# Reading a minibinder interface on a FimD/PapC C-terminal domain

The target is a FimD/PapC C-terminal domain-containing protein from Burkholderia stagnalis.

Target sequence: MRIKFEAEGGGRSAIIRAKTADGQPLPFGAQVFDASNQEVGTVAQAGRIIVRSMKGDLGEFSVKWGDGANAQCRMSIVLPKANENDRSPWTVVDSVCAP

Starting minibinder: MKKYKVTLSDGSVSYAVLFKGILYAILEEGDKSYLIIIYLNGKPASIYNIEDGKYKEVKLPKKELKTVEDLTERLNLVLKKEGFNITAILEEIN

Predicted complex (target, then binder):
């Protein structure tokens, strides 16, 4: 088992340009959780979501900025296949975060 | 993760996050957005144009970054080297 190398080579990172179904930007500082309820990212400036260490090309996330159903939403993303000629550590995708 | 308020010399405010040893700052200029990536271990920074996907390494002297002042200085070196006519001050927030 190569635990040391998994920490360096594990997961992909994404910038998600996300809005609510109503077209509103997500609140800065909102917390982003994966399907295992681990905090894996945050909403940064201008509604862009930063997520690190995705385990595959598919991601399901909850975004929370308060208590209750009207202060959270869910989104799913699919990353395109990695391109060895593109050495950027980031992949940009669009998504809608809906209740 | 640690969050920072970024006050820019043109009076605007942005925000940055520190997550697993990497500071992520998004800078808006007109209709362009840039992700600036700064490593606590002092390796060269990177800048990524979010709209066109262009990615560039920004060569800087190697320096381990420990304080918010270190991060502020480092971000300002990136801004200067990339030709932005602004400076930044970072403040840690909750």

All structures and outcomes here are computed, not measured, with each edit judged by its predicted interface.

## Across the binder's sheet

The first variant, Y48F, removes the hydroxyl from a tyrosine on binder strand 5 that rests against target I15, S88 and V92. The modelled interface improves, and this becomes the current lead. The phenylalanine keeps I15 and V92 but trades S88 for target W90, while binder K20 gains a hydrogen bond to the backbone of target E39. In these surroundings, a plain ring probably settles more easily among the nonpolar side chains.

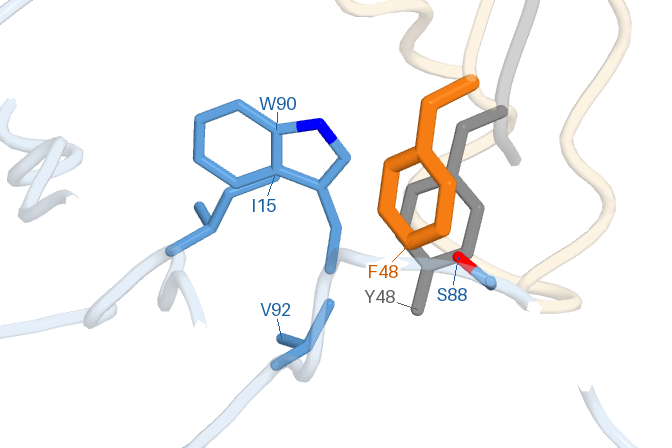
Y48F, with the old side chain in gray, the new one in orange, and target I15, S88, W90 and V92 in blue. Each close-up shows one of several predicted models, with close polar atoms joined by dashes; the description keeps to bonds found in a majority of the models.

On strand 3, binder E28 forms a salt bridge with target R48, and E28D shortens it by one methylene. The edit is predicted to be neutral and is not kept. Aspartate holds the bridge and adds a hydrogen bond to target Q45, though binder L35 loses target I50. The flexible arginine can apparently meet an acid of either length.

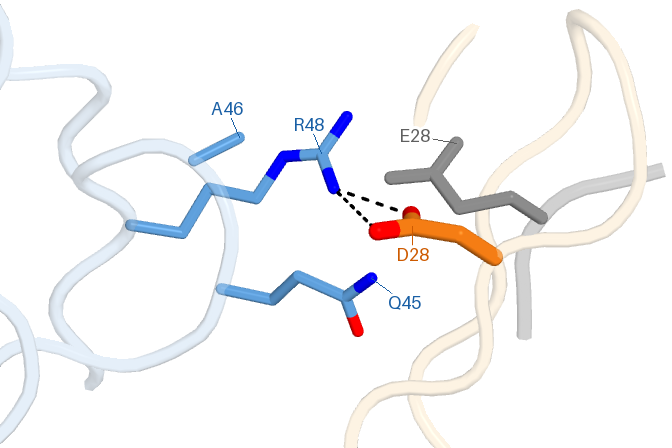
E28D beside target Q45, A46 and R48.

V17I adds a carbon to a strand 2 valine that lies against target F28 and T42. The modelled interface deteriorates. Although larger, isoleucine only grazes T42, and binder M1 and F19 lose contact with target T42 and V40, respectively. This suggests a snug site where extra bulk pushes the neighbours out of place.

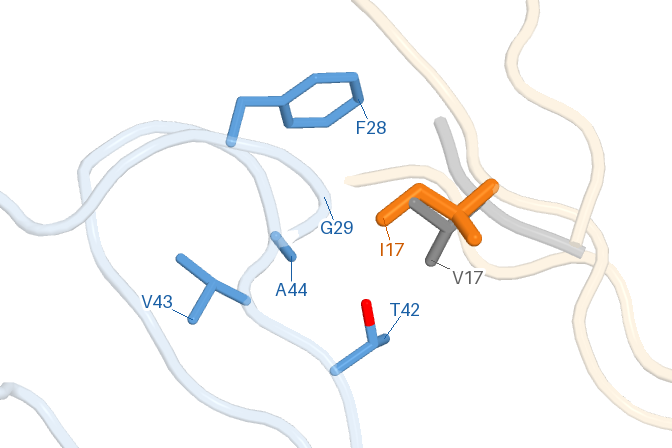
V17I with target F28, G29, T42, V43 and A44.

Binder L35, on strand 4, reaches target I15, I50 and W90. Replacing it with proline, L35P, is predicted to be deleterious. Of those partners only I15 remains, and new contacts from binder I22 and Y39 to target W90 do not compensate. Proline has less reach and lacks the amide hydrogen used in strand pairing, so both packing and sheet geometry may suffer.

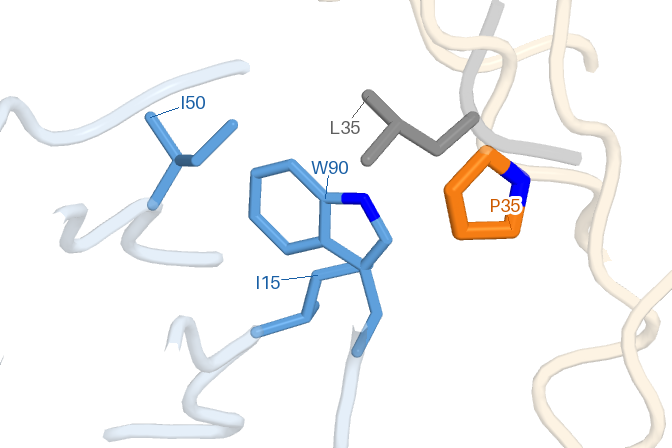
L35P with target I15, I50 and W90.

## Around target Q45 and R52

S14F puts an aromatic ring on binder strand 2, where serine only brushes target Q45. The edit is predicted to be beneficial and joins Y48F in the current lead. The ring now lies against Q45, with no other contacts changing, so the likely gain is a little more covered surface at the rim of the interface.

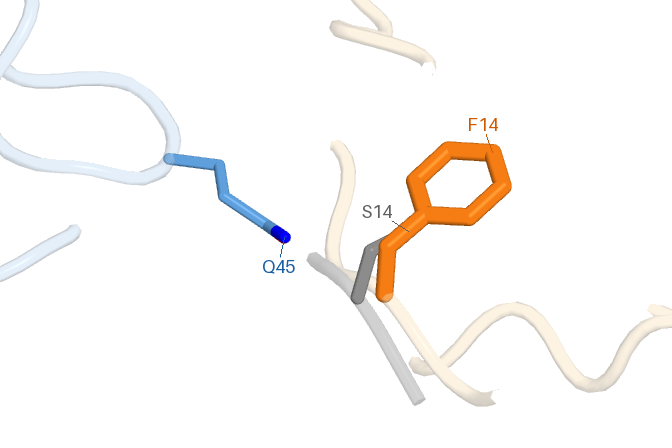
S14F next to target Q45.

Its neighbour, binder Y15, leans on target F28 and makes a backbone hydrogen bond to target Q45. With Y15L, the modelled interface deteriorates. Leucine still meets F28, but the hydrogen bond disappears and binder F19 slips off target G41 and T42. The aromatic side chain may help seat the whole strand, which would explain why a backbone contact goes with it.

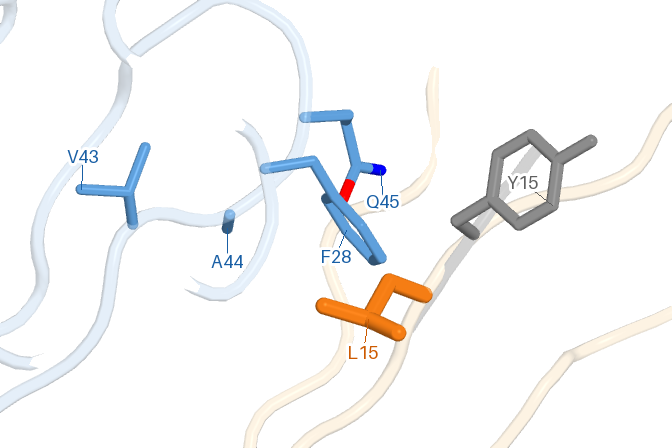
Y15L with target F28, V43, A44 and Q45.

Y24Q replaces a strand 3 tyrosine that contacts target I50, R52 and W90 and hydrogen bonds to R52. The prediction is neutral, and the current lead keeps its tyrosine. Glutamine retains only target I50, while the binder's N-terminus rearranges and K3 gains a hydrogen bond to the backbone of target G29. That may offset the losses, but the contacts do not clearly explain the tolerance.

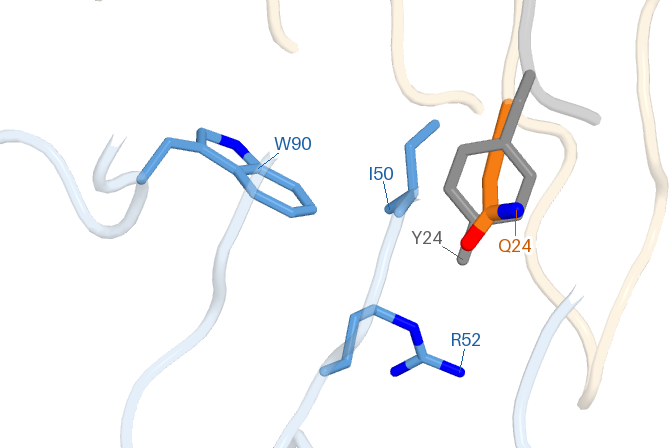
Y24Q with target I50, R52 and W90.

In the loop after strand 2, binder K20 donates a hydrogen bond to the backbone of target E39. K20F is predicted to be deleterious. The ring makes only glancing contact with target E39 and R52. Phenylalanine has no side-chain donor, so it seems to surrender a polar anchor without finding a surface to bury against.

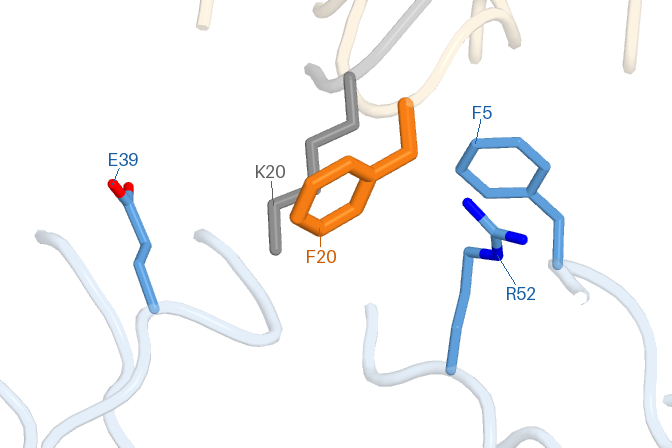
K20F near target F5, E39 and R52.

Y24A cuts the binder's tyrosine back to a methyl group, removing the ring that meets target I50, R52 and W90. Here the modelled interface deteriorates. Alanine scarcely reaches target I50, and binder F48 and Y55 both lose W90, although binder I22 picks it up. Set beside the glutamine variant, this suggests that position 24 needs at least enough length to engage target I50.

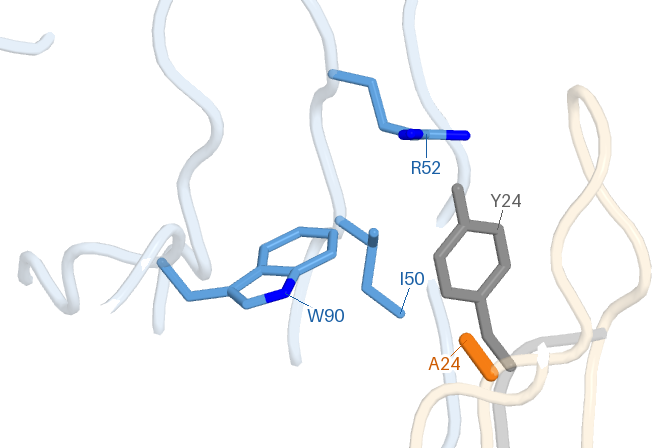
Y24A with target I50, R52 and W90.

## The target's W90 patch and R48

On strand 6, binder Y55 lies along target S88, P89 and W90, where a loop runs into a strand. Y55L is predicted to be strongly deleterious. Leucine holds only P89, and contacts fall away elsewhere, including binder L35 with target I50 and binder F19 with target T42. Aromatic rings pair well with proline and tryptophan, and this one probably steadies the binder's overall placement.

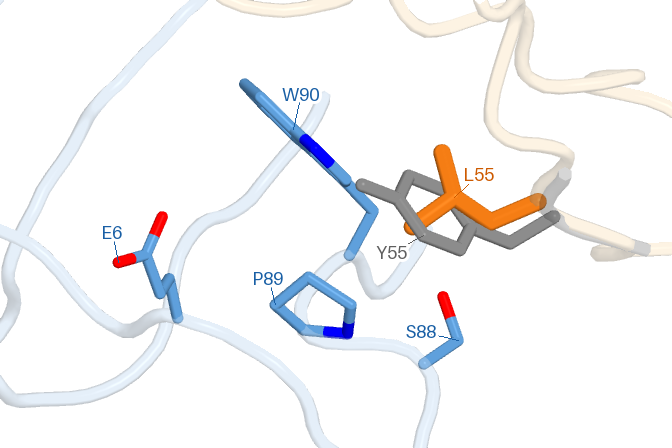
Y55L with target E6, S88, P89 and W90.

F48Y restores the hydroxyl to the binder ring that sits among target I15, W90 and V92, now with S14F present. The modelled interface deteriorates sharply. Tyrosine keeps those partners, adds target S88 and even hydrogen bonds to the backbone of W90, but binder Y55 loses W90 and binder F19 loses target T42. Accommodating the hydroxyl may disturb neighbouring packing in this background, though the contacts hardly account for so large an effect.

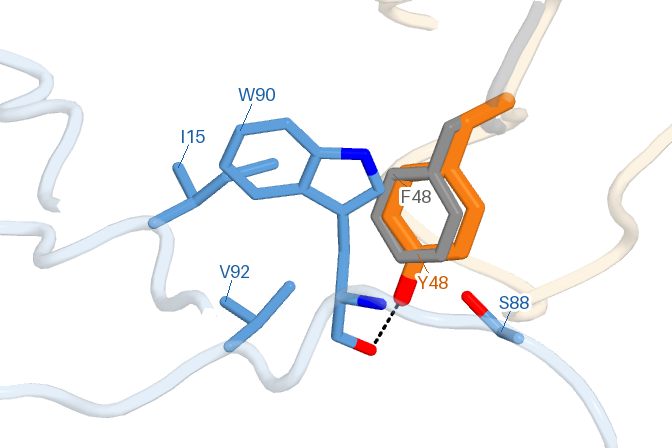
F48Y among target I15, S88, W90 and V92.

E28K reverses the charge on the binder's salt-bridge partner for target R48. The predicted effect is strongly deleterious. Lysine finds no stable contact with the target, and the other contacts are unchanged. The simplest reading is electrostatic: an attraction to the arginine has become a repulsion.

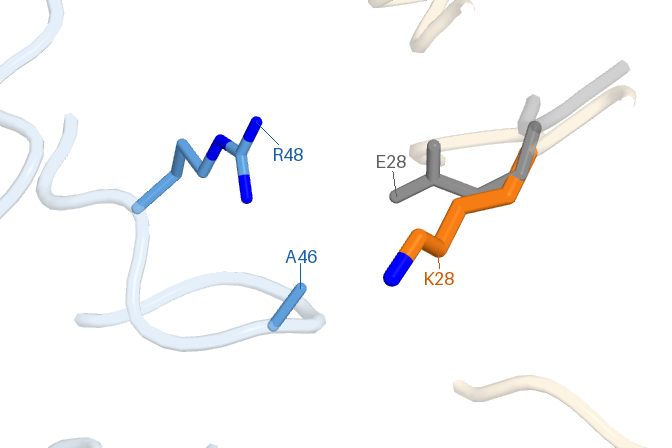
E28K with target A46 and R48.

Binder I37, on strand 4, rests against target W90, and I37S makes it small and polar. The modelled interface improves, so the current lead now carries Y48F+S14F+I37S. Serine hardly reaches W90, while binder F48 gains contact with target S88. Removing a branched side chain may give the tryptophan and nearby binder rings room to settle, although the contacts offer only thin evidence for that.

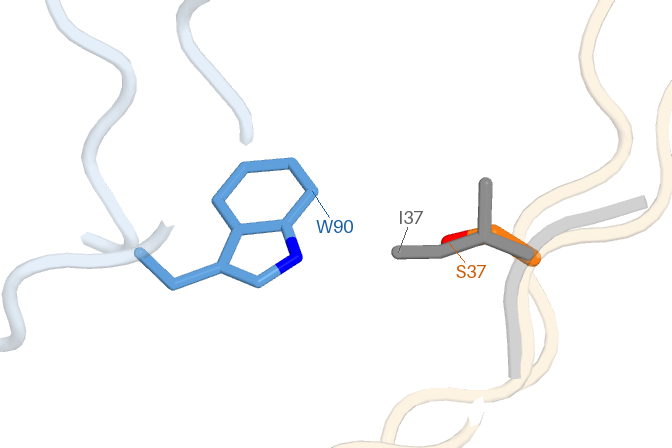
I37S beside target W90.

Y55I puts a branched aliphatic side chain in place of the binder ring spanning target S88, P89 and W90. This is predicted to be deleterious. Isoleucine keeps S88 and P89 but misses W90. Leucine also loses the tryptophan, which supports the idea that position 55 needs the reach and flat face of a ring.

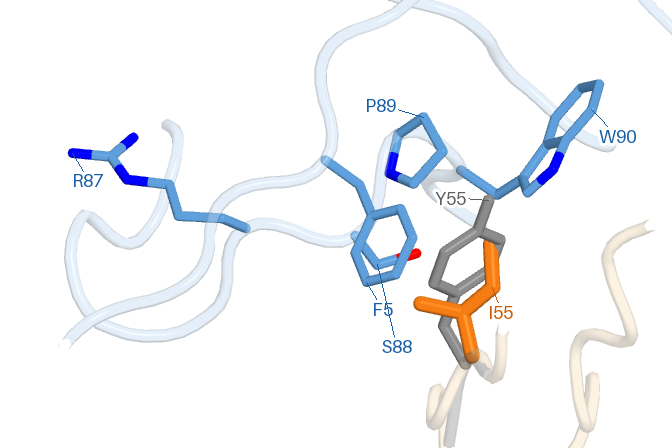
Y55I with target F5, R87, S88, P89 and W90.

## Along the target's strands

Binder F19, on strand 2, covers the target stretch of E39, V40, G41 and T42. With F19Q, the modelled interface deteriorates. Glutamine only skims target V40, G41, T42 and I50, and binder K20 loses its hydrogen bond to E39. A glycine leaves the target backbone exposed, and a broad nonpolar ring probably covers that flat spot better than a flexible amide can.

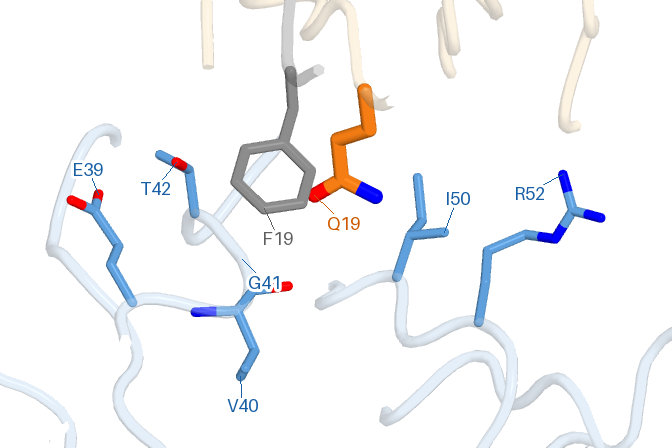
F19Q with target E39, V40, G41, T42, I50 and R52.

E28Q removes the charge from the binder glutamate paired with target R48 while preserving its shape. The modelled interface is essentially unchanged, and the current lead stays as it is. Glutamine makes only slight contact with R48. The salt bridge therefore looks dispensable, at least when a compatible polar group takes its place.

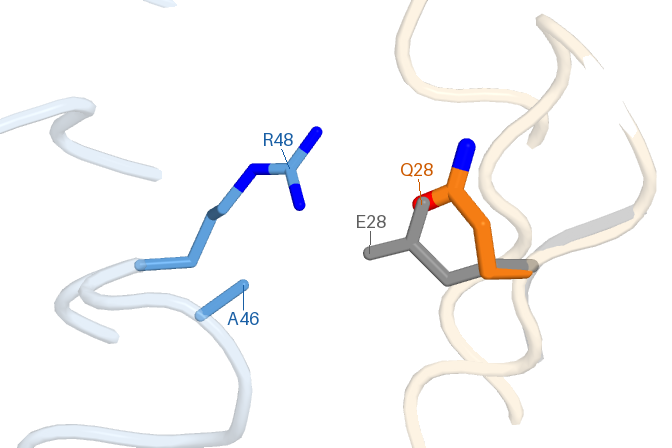
E28Q with target A46 and R48.

E28A strips away both the charge and the reach that binder E28 brings to target R48. The edit is predicted to be deleterious. Alanine has no persistent target contact. Taken together, the variants here suggest that the arginine favors an acidic or neutral polar neighbour, fares worse beside a methyl group, and fares worst beside another positive charge.

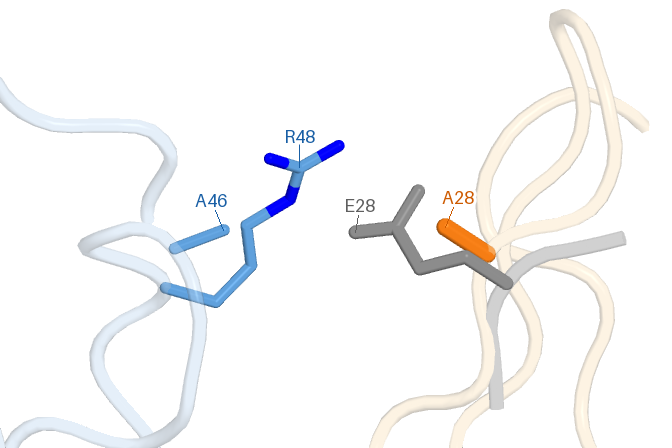
E28A with target A46 and R48.

Y24H offers a smaller, more polar ring where the current lead's tyrosine touches target I50 and W90 and hydrogen bonds to target R52. The modelled interface deteriorates. Histidine preserves all those contacts, so they do not explain the result. Farther off, binder M1, K3 and Y15 lose their links to target G29, F28 and Q45, respectively. Perhaps satisfying the shorter ring shifts the binder at the expense of that edge.

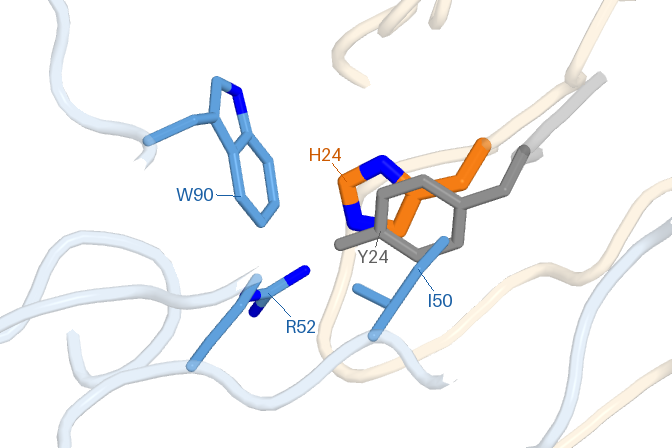
Y24H with target I50, R52 and W90.

F48Y now goes into a binder carrying I37S, where the phenylalanine contacts target I15, S88, W90 and V92. It is predicted to be neutral, and phenylalanine stays. Tyrosine keeps the same partners, with no hydrogen bond to the W90 backbone and no losses elsewhere. Only position 37 differs from the earlier F48Y variant, so the smaller serine plausibly leaves room to accommodate the hydroxyl.

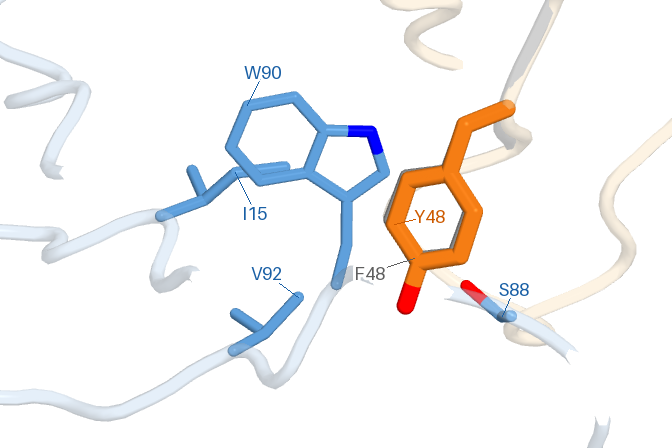
F48Y in the I37S background, with target I15, S88, W90 and V92.

## The whole interface

The best design overall carries Y48F+S14F+I37S. Its interface is predicted with confidence and ranks far above that of the starting design.

Final sequence: MKKYKVTLSDGSVFYAVLFKGILYAILEEGDKSYLISIYLNGKPASIFNIEDGKYKEVKLPKKELKTVEDLTERLNLVLKKEGFNITAILEEIN

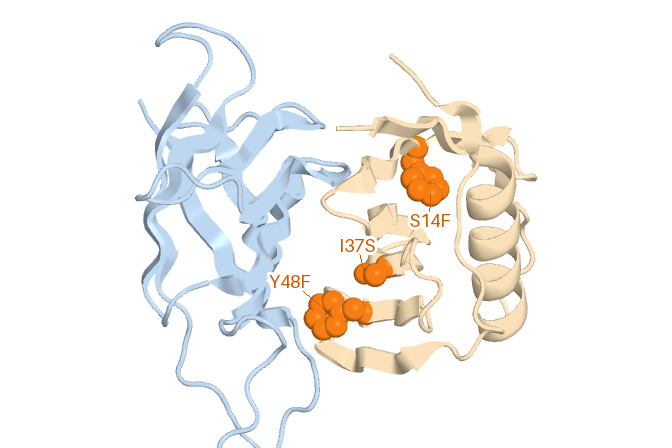
The final complex, with the target in pale blue, the binder in pale orange, and the side chains changed by Y48F+S14F+I37S as orange spheres.

The predictions favor a binder sheet that covers target I15, I50, W90 and V92 with nonpolar side chains without crowding them. Binder L35 and F48 do much of this, beside the untested binder I50, while Y55 lays its ring along target S88, P89 and W90. Serine is preferred to isoleucine at binder position 37. Phenylalanine is the safer choice at 48, where tyrosine matches it only alongside that serine.

Against target F28 and the stretch from E39 to Q45, the predictions favor aromatic rings at binder positions 14, 15 and 19, a compact valine at 17, and a hydrogen-bond donor such as lysine at 20. Binder position 24 takes tyrosine or, in the background tested, glutamine. Position 28, facing target R48, accepts glutamate, aspartate or glutamine.

The largest predicted penalties in the binder come from lysine at 28, leucine at 55, and restoring tyrosine at 48 while I37 remains. The models also disfavor proline at 35, isoleucine at 17 or 55, phenylalanine at 20, alanine at 24 or 28, histidine at 24, and giving up the rings at 15 and 19.